# Side-chain changes in a nanobody against a VOC domain-containing protein

The target was a VOC domain-containing protein from Actinomycetota.

Target sequence: MSPIAKFSLVAIDSRDPVALAEFYASITGWRIQPWQDDGWIELASEVGATIAFQKAPGHVPPQWPGDAHPQQLHLDFDVPDLDEGERRVLGIGARKTDLQPAPDNFRVFLDPAGHPFCLVRGA

Starting nanobody, numbered sequentially rather than by an antibody scheme: EVQLVESGGGVVQPGGSLRLSCAASGFSFSIWTMYWYRQAAGIERELIASISDDGKTKYVDSVKGRFTISRDNSENTMYLQMNSLRAEDTGLYYCTAEPGEDGILLIGRFRYWGQGTLVTVSS

The two are predicted to dock like this:
Amino acid sequence: MSPIAKFSLVAIDSRDPVALAEFYASITGWRIQPWQDDGWIELASEVGATIAFQKAPGHVPPQWPGDAHPQQLHLDFDVPDLDEGERRVLGIGARKTDLQPAPDNFRVFLDPAGHPFCLVRGA
Amino acid sequence: EVQLVESGGGVVQPGGSLRLSCAASGFSFSIWTMYWYRQAAGIERELIASISDDGKTKYVDSVKGRFTISRDNSENTMYLQMNSLRAEDTGLYYCTAEPGEDGILLIGRFRYWGQGTLVTVSS
């Protein structure tokens, strides 16, 4: 059975997509692609994965934890060491959430636009 | 390191009782929903009981009235009191954890399993 479509990218809304692209470039080491205006910025890996950042002047971040203004999507990043990973993301502007469901396995942070994301102990 | 360690299994006669324990570490036990599963030989694992982070319990019909799930958040331990045991209760009993209802991490990536404790009901 043939697939209906090919995956292209995931896009993340923020009020400052350039700043957000720079944040995730620091996490991933991926390259920010050339852009002419800040309405749409792409961060691409050498092996074809892409995260895009769309300017959304009215963006309001989700609230985590809870269901009042739920997050609908999030990013996970594997790190070899949670303590070092935490130190480094805090150093580039992440904020650590008060609730940490399993801090020996993964840790939850907010990116500069307020999106929750996780660092996960792994490779 | 996240760990779930079951104990209290053993050999018991029909009509007997056992109390299983699930000792948890490496995560914020009090915010997770805890489950007991069992697996008889040649059968898929089946959910038998759950206890939410706020203490609500649920049971499958085959164990209602005979089994009682409980938790002690100060000791990071969940229990299963098994009374009126029958031969069909024989199996390997596992505890599991997933985030509570207020957690927004609804995905299975962050589920944890123990190694199991064996319960044998025979004359």

All structures and outcomes below were computed, and none was tested by experiment.

1. The binder bearing G103→L, in CDR3, was predicted to hold the target better than the starting design. Glycine had made no steady contact, whereas leucine packed against target W64 and P101 and formed a backbone hydrogen bond to W64. Nearby, binder L106 gained contacts with target V108 and C118, suggesting that the added nonpolar side chain helped seat the loop. This variant became the baseline.

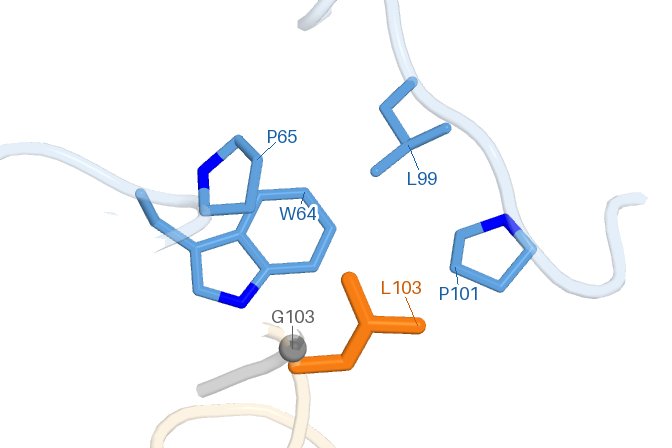
G103→L with the old residue in gray, the new one in orange, and target W64, P65, L99 and P101 in blue. Here and below, any dashes link polar atoms that lie close in one sampled model; the text goes by what most predictions agree on, which may be fewer bonds.

2. After F110→H, in CDR3, predicted binding was far weaker. Phenylalanine had rested against target F106 and V120, two hydrophobic strand residues. Histidine is smaller and more polar, so it probably suited that surface poorly, although the variant could not be placed reliably enough to inspect its contacts. The baseline was kept.

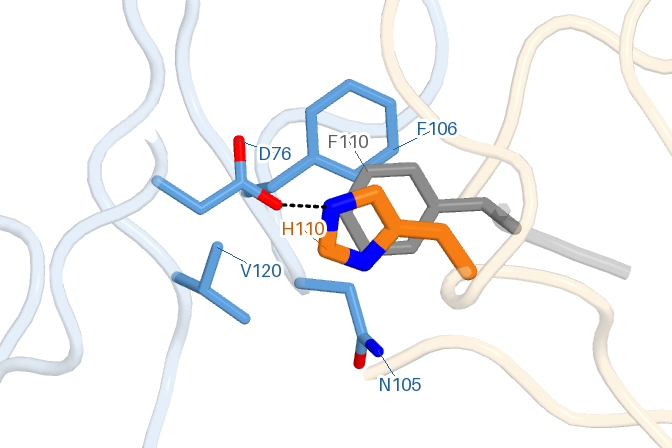
F110→H beside target D76, N105, F106 and V120.

3. With I31→V in CDR1 and D102→S and I107→A in CDR3, computed binding strength seemed lower than for the baseline. V31 only grazed target L99 and P101, where isoleucine had packed, and A107 retained target F106 but lost P101. S102 preserved the backbone hydrogen bond with target G66. Thinner nonpolar packing was a plausible cause, but the effects could not be separated. The set was dropped.

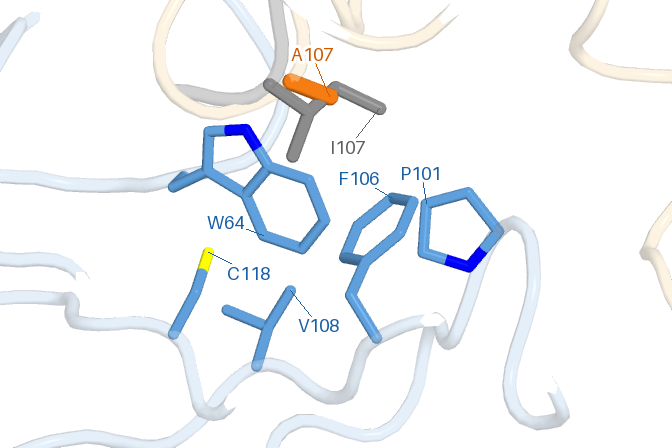
I107→A with target W64, P101, F106, V108 and C118.

4. The affinity of the variant carrying only D102→S was estimated to be close to that of the baseline. Serine lost the backbone hydrogen bond with target G66, while binder E1 and L105 gained backbone hydrogen bonds to target D104 and W64, respectively. The result pointed toward one or both shortened isoleucines as the problem in trial 3. D102 was retained.

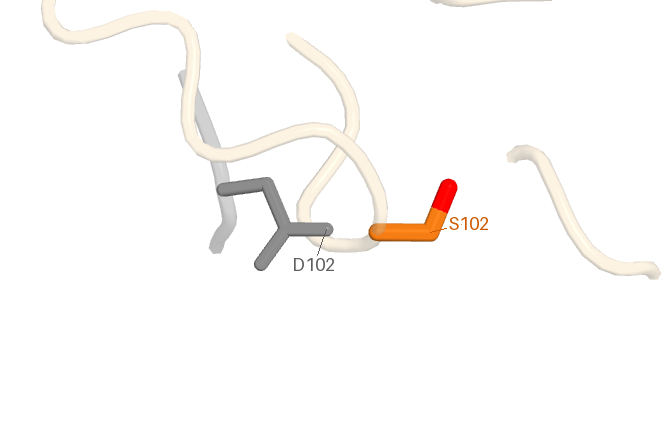
D102→S, with the old binder superimposed on the new pose and no target residue near enough to draw.

5. With S28→V and I31→V in CDR1 and L105→Q in CDR3, the design ranked above the baseline as a predicted binder. V28 gave up serine's side-chain hydrogen bonds but kept its packing and backbone bond with target P101. V31 kept P101 and lost target L99, which binder L103 now reached. Q105 exchanged packing against target D67 for a backbone hydrogen bond to target Q71, and a polar residue may have suited that polar loop. No single change could be credited from this trial, and all three entered the baseline.

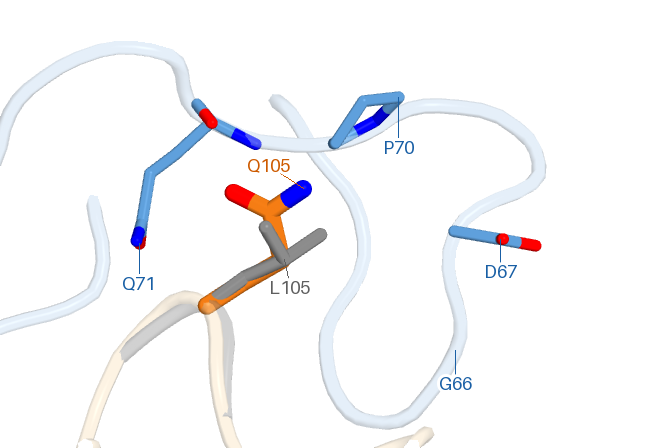
L105→Q near target G66, D67, P70 and Q71.

6. Making the reversion L103→G was expected to compromise binding severely. Leucine had touched target W64, P65, L99 and P101, whereas glycine held no steady contact. Binder D102 also lost target G66, and binder I107 lost target W64. As in trial 1, leucine appeared to brace its neighbours as well as bridge two target loops, a role that flexible glycine could hardly fill. L103 stayed.

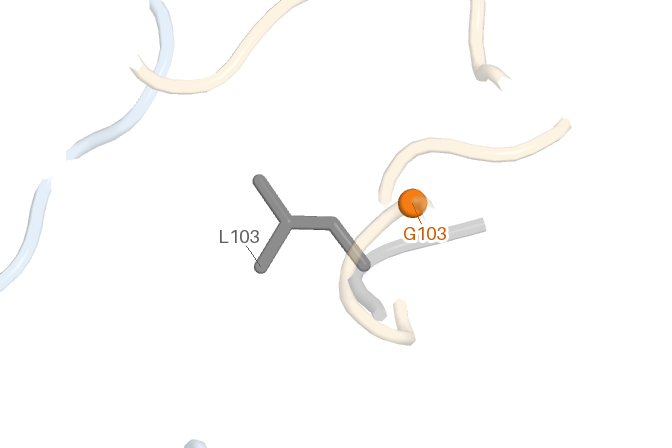
L103→G, with the old binder overlaid on the new pose and no target residue within drawing range.

7. The binder bearing Y112→R, in CDR3, was predicted to grip the target far less well than the baseline. Tyrosine had only brushed target A102, N105 and F106, and arginine found no steady partner. Those light contacts hardly explained so large an effect. However, binder W32, L103 and I107 also lost some packing, and binder D102 approached the similarly charged target D67, so tyrosine may have supported the surrounding interface. It was kept.

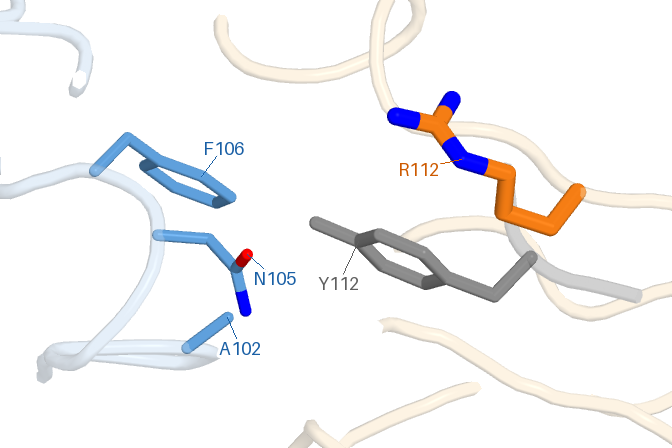
Y112→R beside target A102, N105 and F106.

8. Modelled binding after L106→I, in CDR3, was weaker. Leucine had fitted against target W64, H74, V108, P116 and C118. Isoleucine kept the backbone hydrogen bond to H74 and picked up target Q71, but lost the strand residues V108 and C118. Because the two side chains are isomers, shape was the likely cause: isoleucine branches nearer the backbone. The baseline stood.

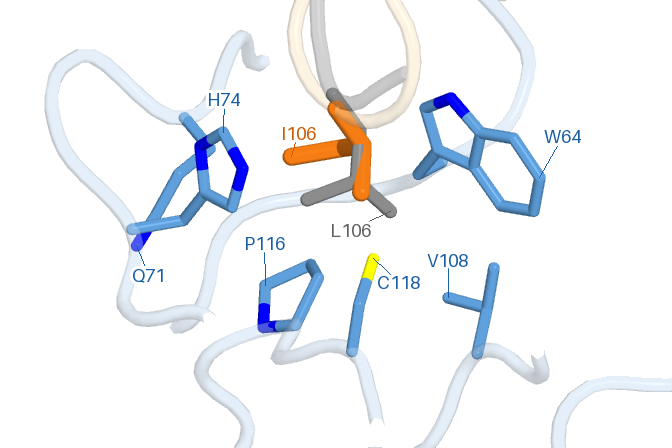
L106→I among target W64, Q71, H74, V108, P116 and C118.

9. Predicted binding strength for the F110→S variant appeared far lower than for the baseline. Serine removed the ring that had covered target F106 and V120, and no trustworthy arrangement of the complex emerged. Together with the histidine result, this suggested that the patch needed a large hydrophobic partner. The change was discarded.

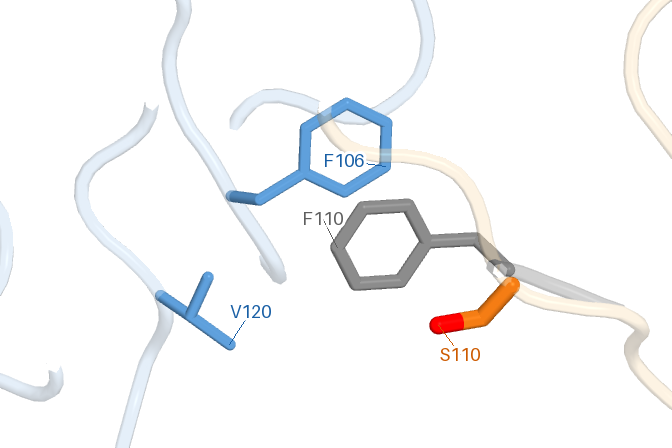
F110→S with target F106 and V120.

10. The V28→S variant's affinity was estimated to be lower than that of the baseline. Both residues packed against target P101 and shared a backbone hydrogen bond with it, and serine even added a bond to the backbone of target Q100. That bond may not have repaid the cost of taking a hydroxyl out of water, while valine offered the proline ring more nonpolar surface. This reversion supported a role for V28 in trial 5, and valine remained.

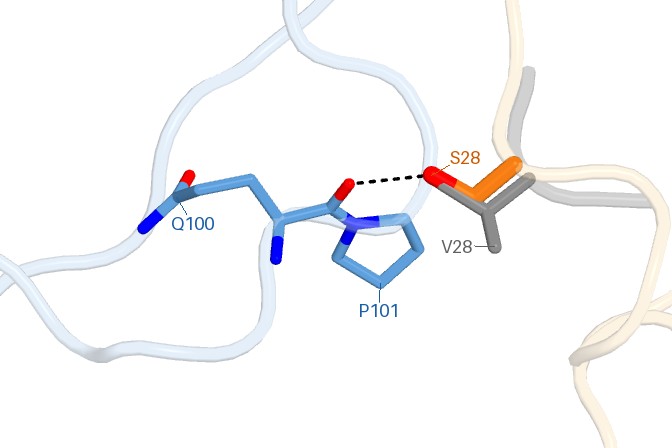
V28→S next to target Q100 and P101.

11. With L106→N, the binder likely ranked below the baseline in computed binding. Asparagine still touched target W64 and H74, kept the backbone bond to H74 and added target Q71, but it lost target V108, P116 and C118. Its polar amide presumably matched these nonpolar residues poorly. Like isoleucine, it had failed to reach V108 and C118, and leucine was retained.

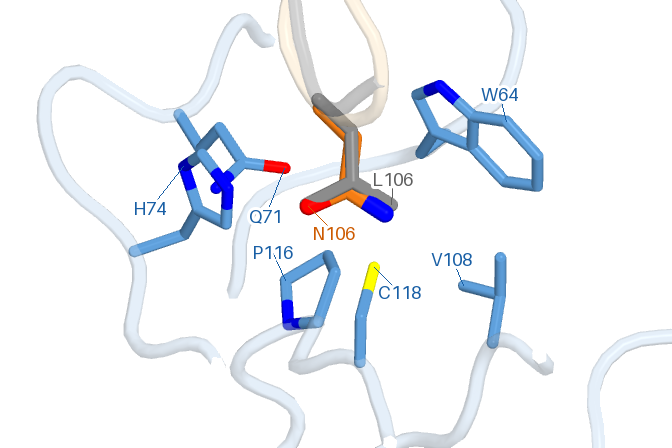
L106→N among target W64, Q71, H74, V108, P116 and C118.

12. Combining W32→F in CDR1 with Q105→F and L106→I was predicted to impair binding greatly. F32, lacking tryptophan's ring NH, lost the hydrogen bond to the backbone of target P101, as well as contact with target F106. Binder F105 lost the bond to target Q71 and lay against target W64 and H74, while binder I106 left all of leucine's partners for target F106. The new ring at 105 may have displaced its neighbour, but blame could not be apportioned. None was adopted.

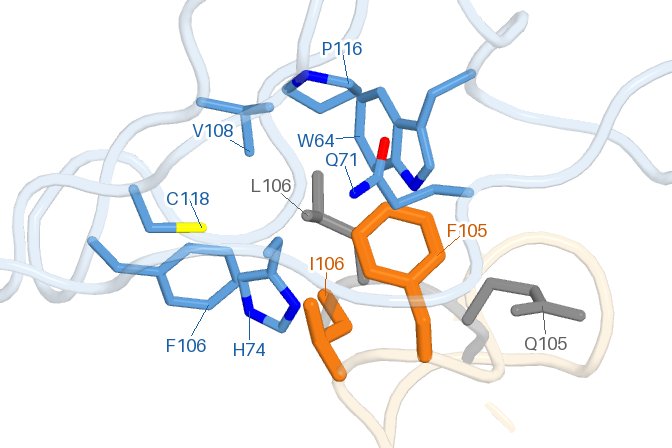
L106→I and Q105→F with target W64, Q71, H74, F106, V108, P116 and C118.

13. The binder bearing F27→L, in CDR1, was predicted to stick to the target better than the baseline. Phenylalanine had packed against target A102, whereas leucine only skimmed target P101 and A102. The contacts did not explain the gain. L27 was carried forward into the new baseline.

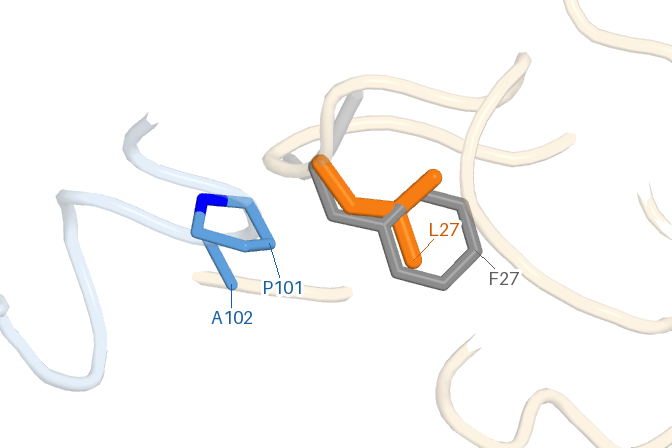
F27→L beside target P101 and A102.

14. Binding after F110→L was computed to be much weaker. Leucine kept target F106 but no longer reached V120. Elsewhere, binder L103 lost its backbone bond to target W64 and its packing with target P65 and L99. Hydrophobicity alone therefore seemed insufficient, and the broad phenyl ring was probably needed to span both strand residues. F110 stayed.

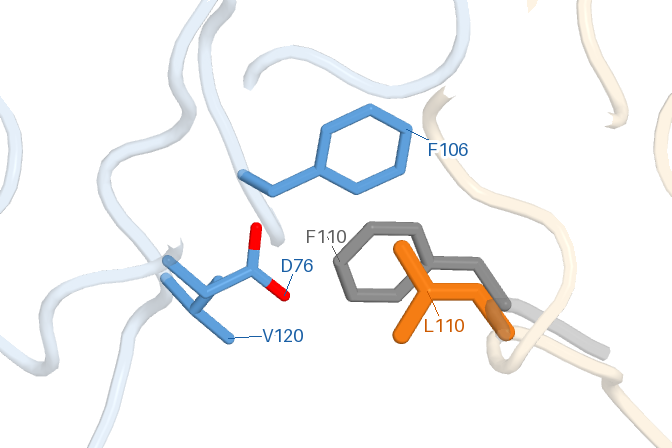
F110→L near target D76, F106 and V120.

15. For the variant with L27→F, W32→Y and L103→M, modelled binding strength seemed far below the baseline's. F27 packed against target A102 again, undoing trial 13. Y32 still touched target P101 but lost the hydrogen bond to it and the contact with target F106. M103 kept leucine's contacts except target P65. Binder E1 and V2 also lost their polar links to target D104, N105 and R121. Any of these losses could have contributed, and the set was rejected.

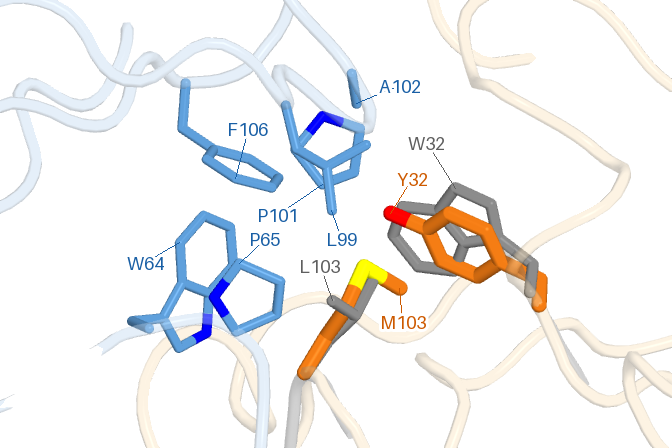
L103→M and W32→Y with target W64, P65, L99, P101, A102 and F106.

16. When D102→S was tried on the current baseline, estimated affinity was about the same. Serine lost aspartate's packing against target G66 but kept the hydrogen bond between the two backbones. As in trial 4, the negative charge appeared dispensable. The baseline did not change.

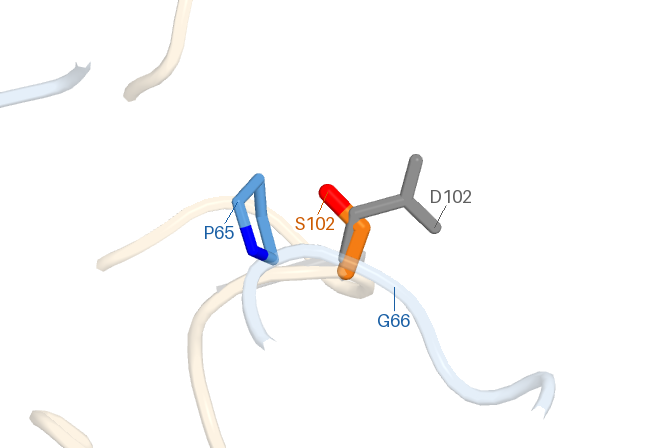
D102→S beside target P65 and G66.

17. With D102→G, the design ranked alongside the baseline as a predicted binder. Glycine likewise gave up the packing but preserved the backbone bond with target G66. Since even removing the side chain made little difference, it probably contributed little to the interface. D102 remained in place.

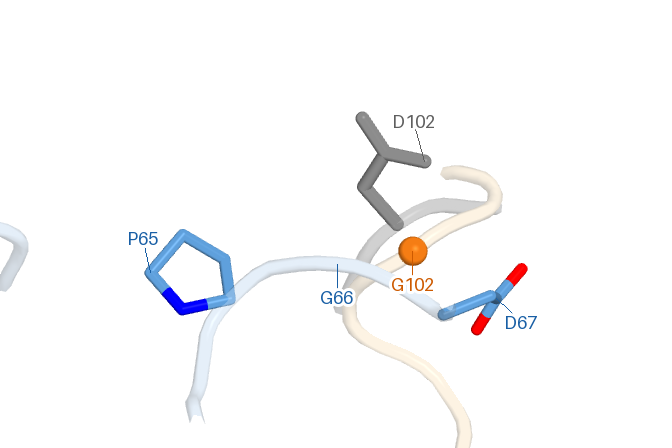
D102→G near target P65, G66 and D67.

18. Introducing L103→W, L106→F and R109→Y together in CDR3 was expected to weaken binding sharply. The leucines had shared target W64 and covered the surfaces around target P101 and C118, respectively, while arginine had formed a salt bridge with target D76. The variant's placement was too uncertain to assign new contacts. Crowding by larger rings and loss of the charge pair were both plausible causes, but neither was isolated. The baseline was kept.

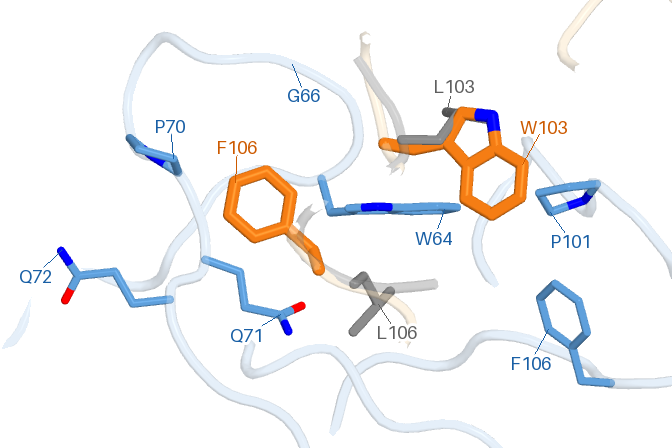
L106→F and L103→W with target W64, G66, P70, Q71, Q72, P101 and F106.

The best design overall came from trial 13 and carried F27→L, S28→V, I31→V, G103→L and L105→Q. It was predicted to bind far better than the starting design, and its interface was modelled with confidence.

Final sequence: EVQLVESGGGVVQPGGSLRLSCAASGLVFSVWTMYWYRQAAGIERELIASISDDGKTKYVDSVKGRFTISRDNSENTMYLQMNSLRAEDTGLYYCTAEPGEDLIQLIGRFRYWGQGTLVTVSS

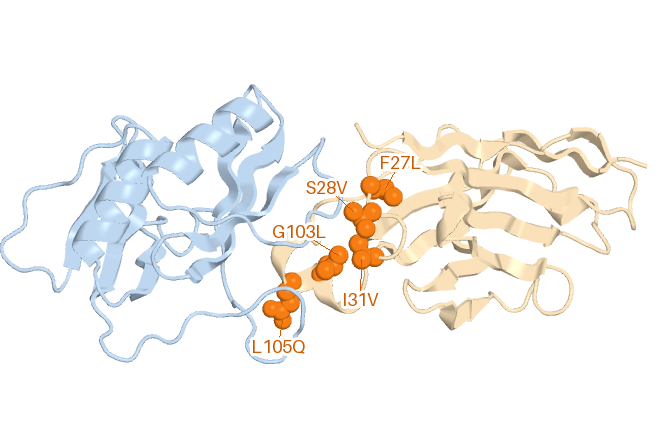
The final complex, with the target in pale blue, the binder in pale orange and the side chains that differ from the start as orange spheres.

Against this target, the predictions favored a CDR3 with closely fitted hydrophobic side chains. Binder L103 bridged target W64, P65, L99 and P101, binder L106 reached target V108 and C118, and binder F110 spanned target F106 and V120. Tyrosine was strongly preferred to arginine at binder position 112. In CDR1, the predictions favored valine over serine at 28, against target P101, and leucine over phenylalanine at 27.

Other positions were changed only in combination, so their preferences were less certain. The favored design used W32 to pack against and hydrogen-bond with target P101, Q105 for a backbone bond to target Q71, I107 for nonpolar contact with target W64, P101 and F106, and a positive R109 opposite target D76. Binder position 102 was tolerant, accepting serine or glycine.

The changes to avoid in the binder, according to the predictions, were glycine at 103, isoleucine or asparagine at 106, smaller or more polar residues at 110, and aromatic residues at 103, 106 and 109 together. An extra hydrogen bond was no reliable substitute for well-shaped nonpolar packing.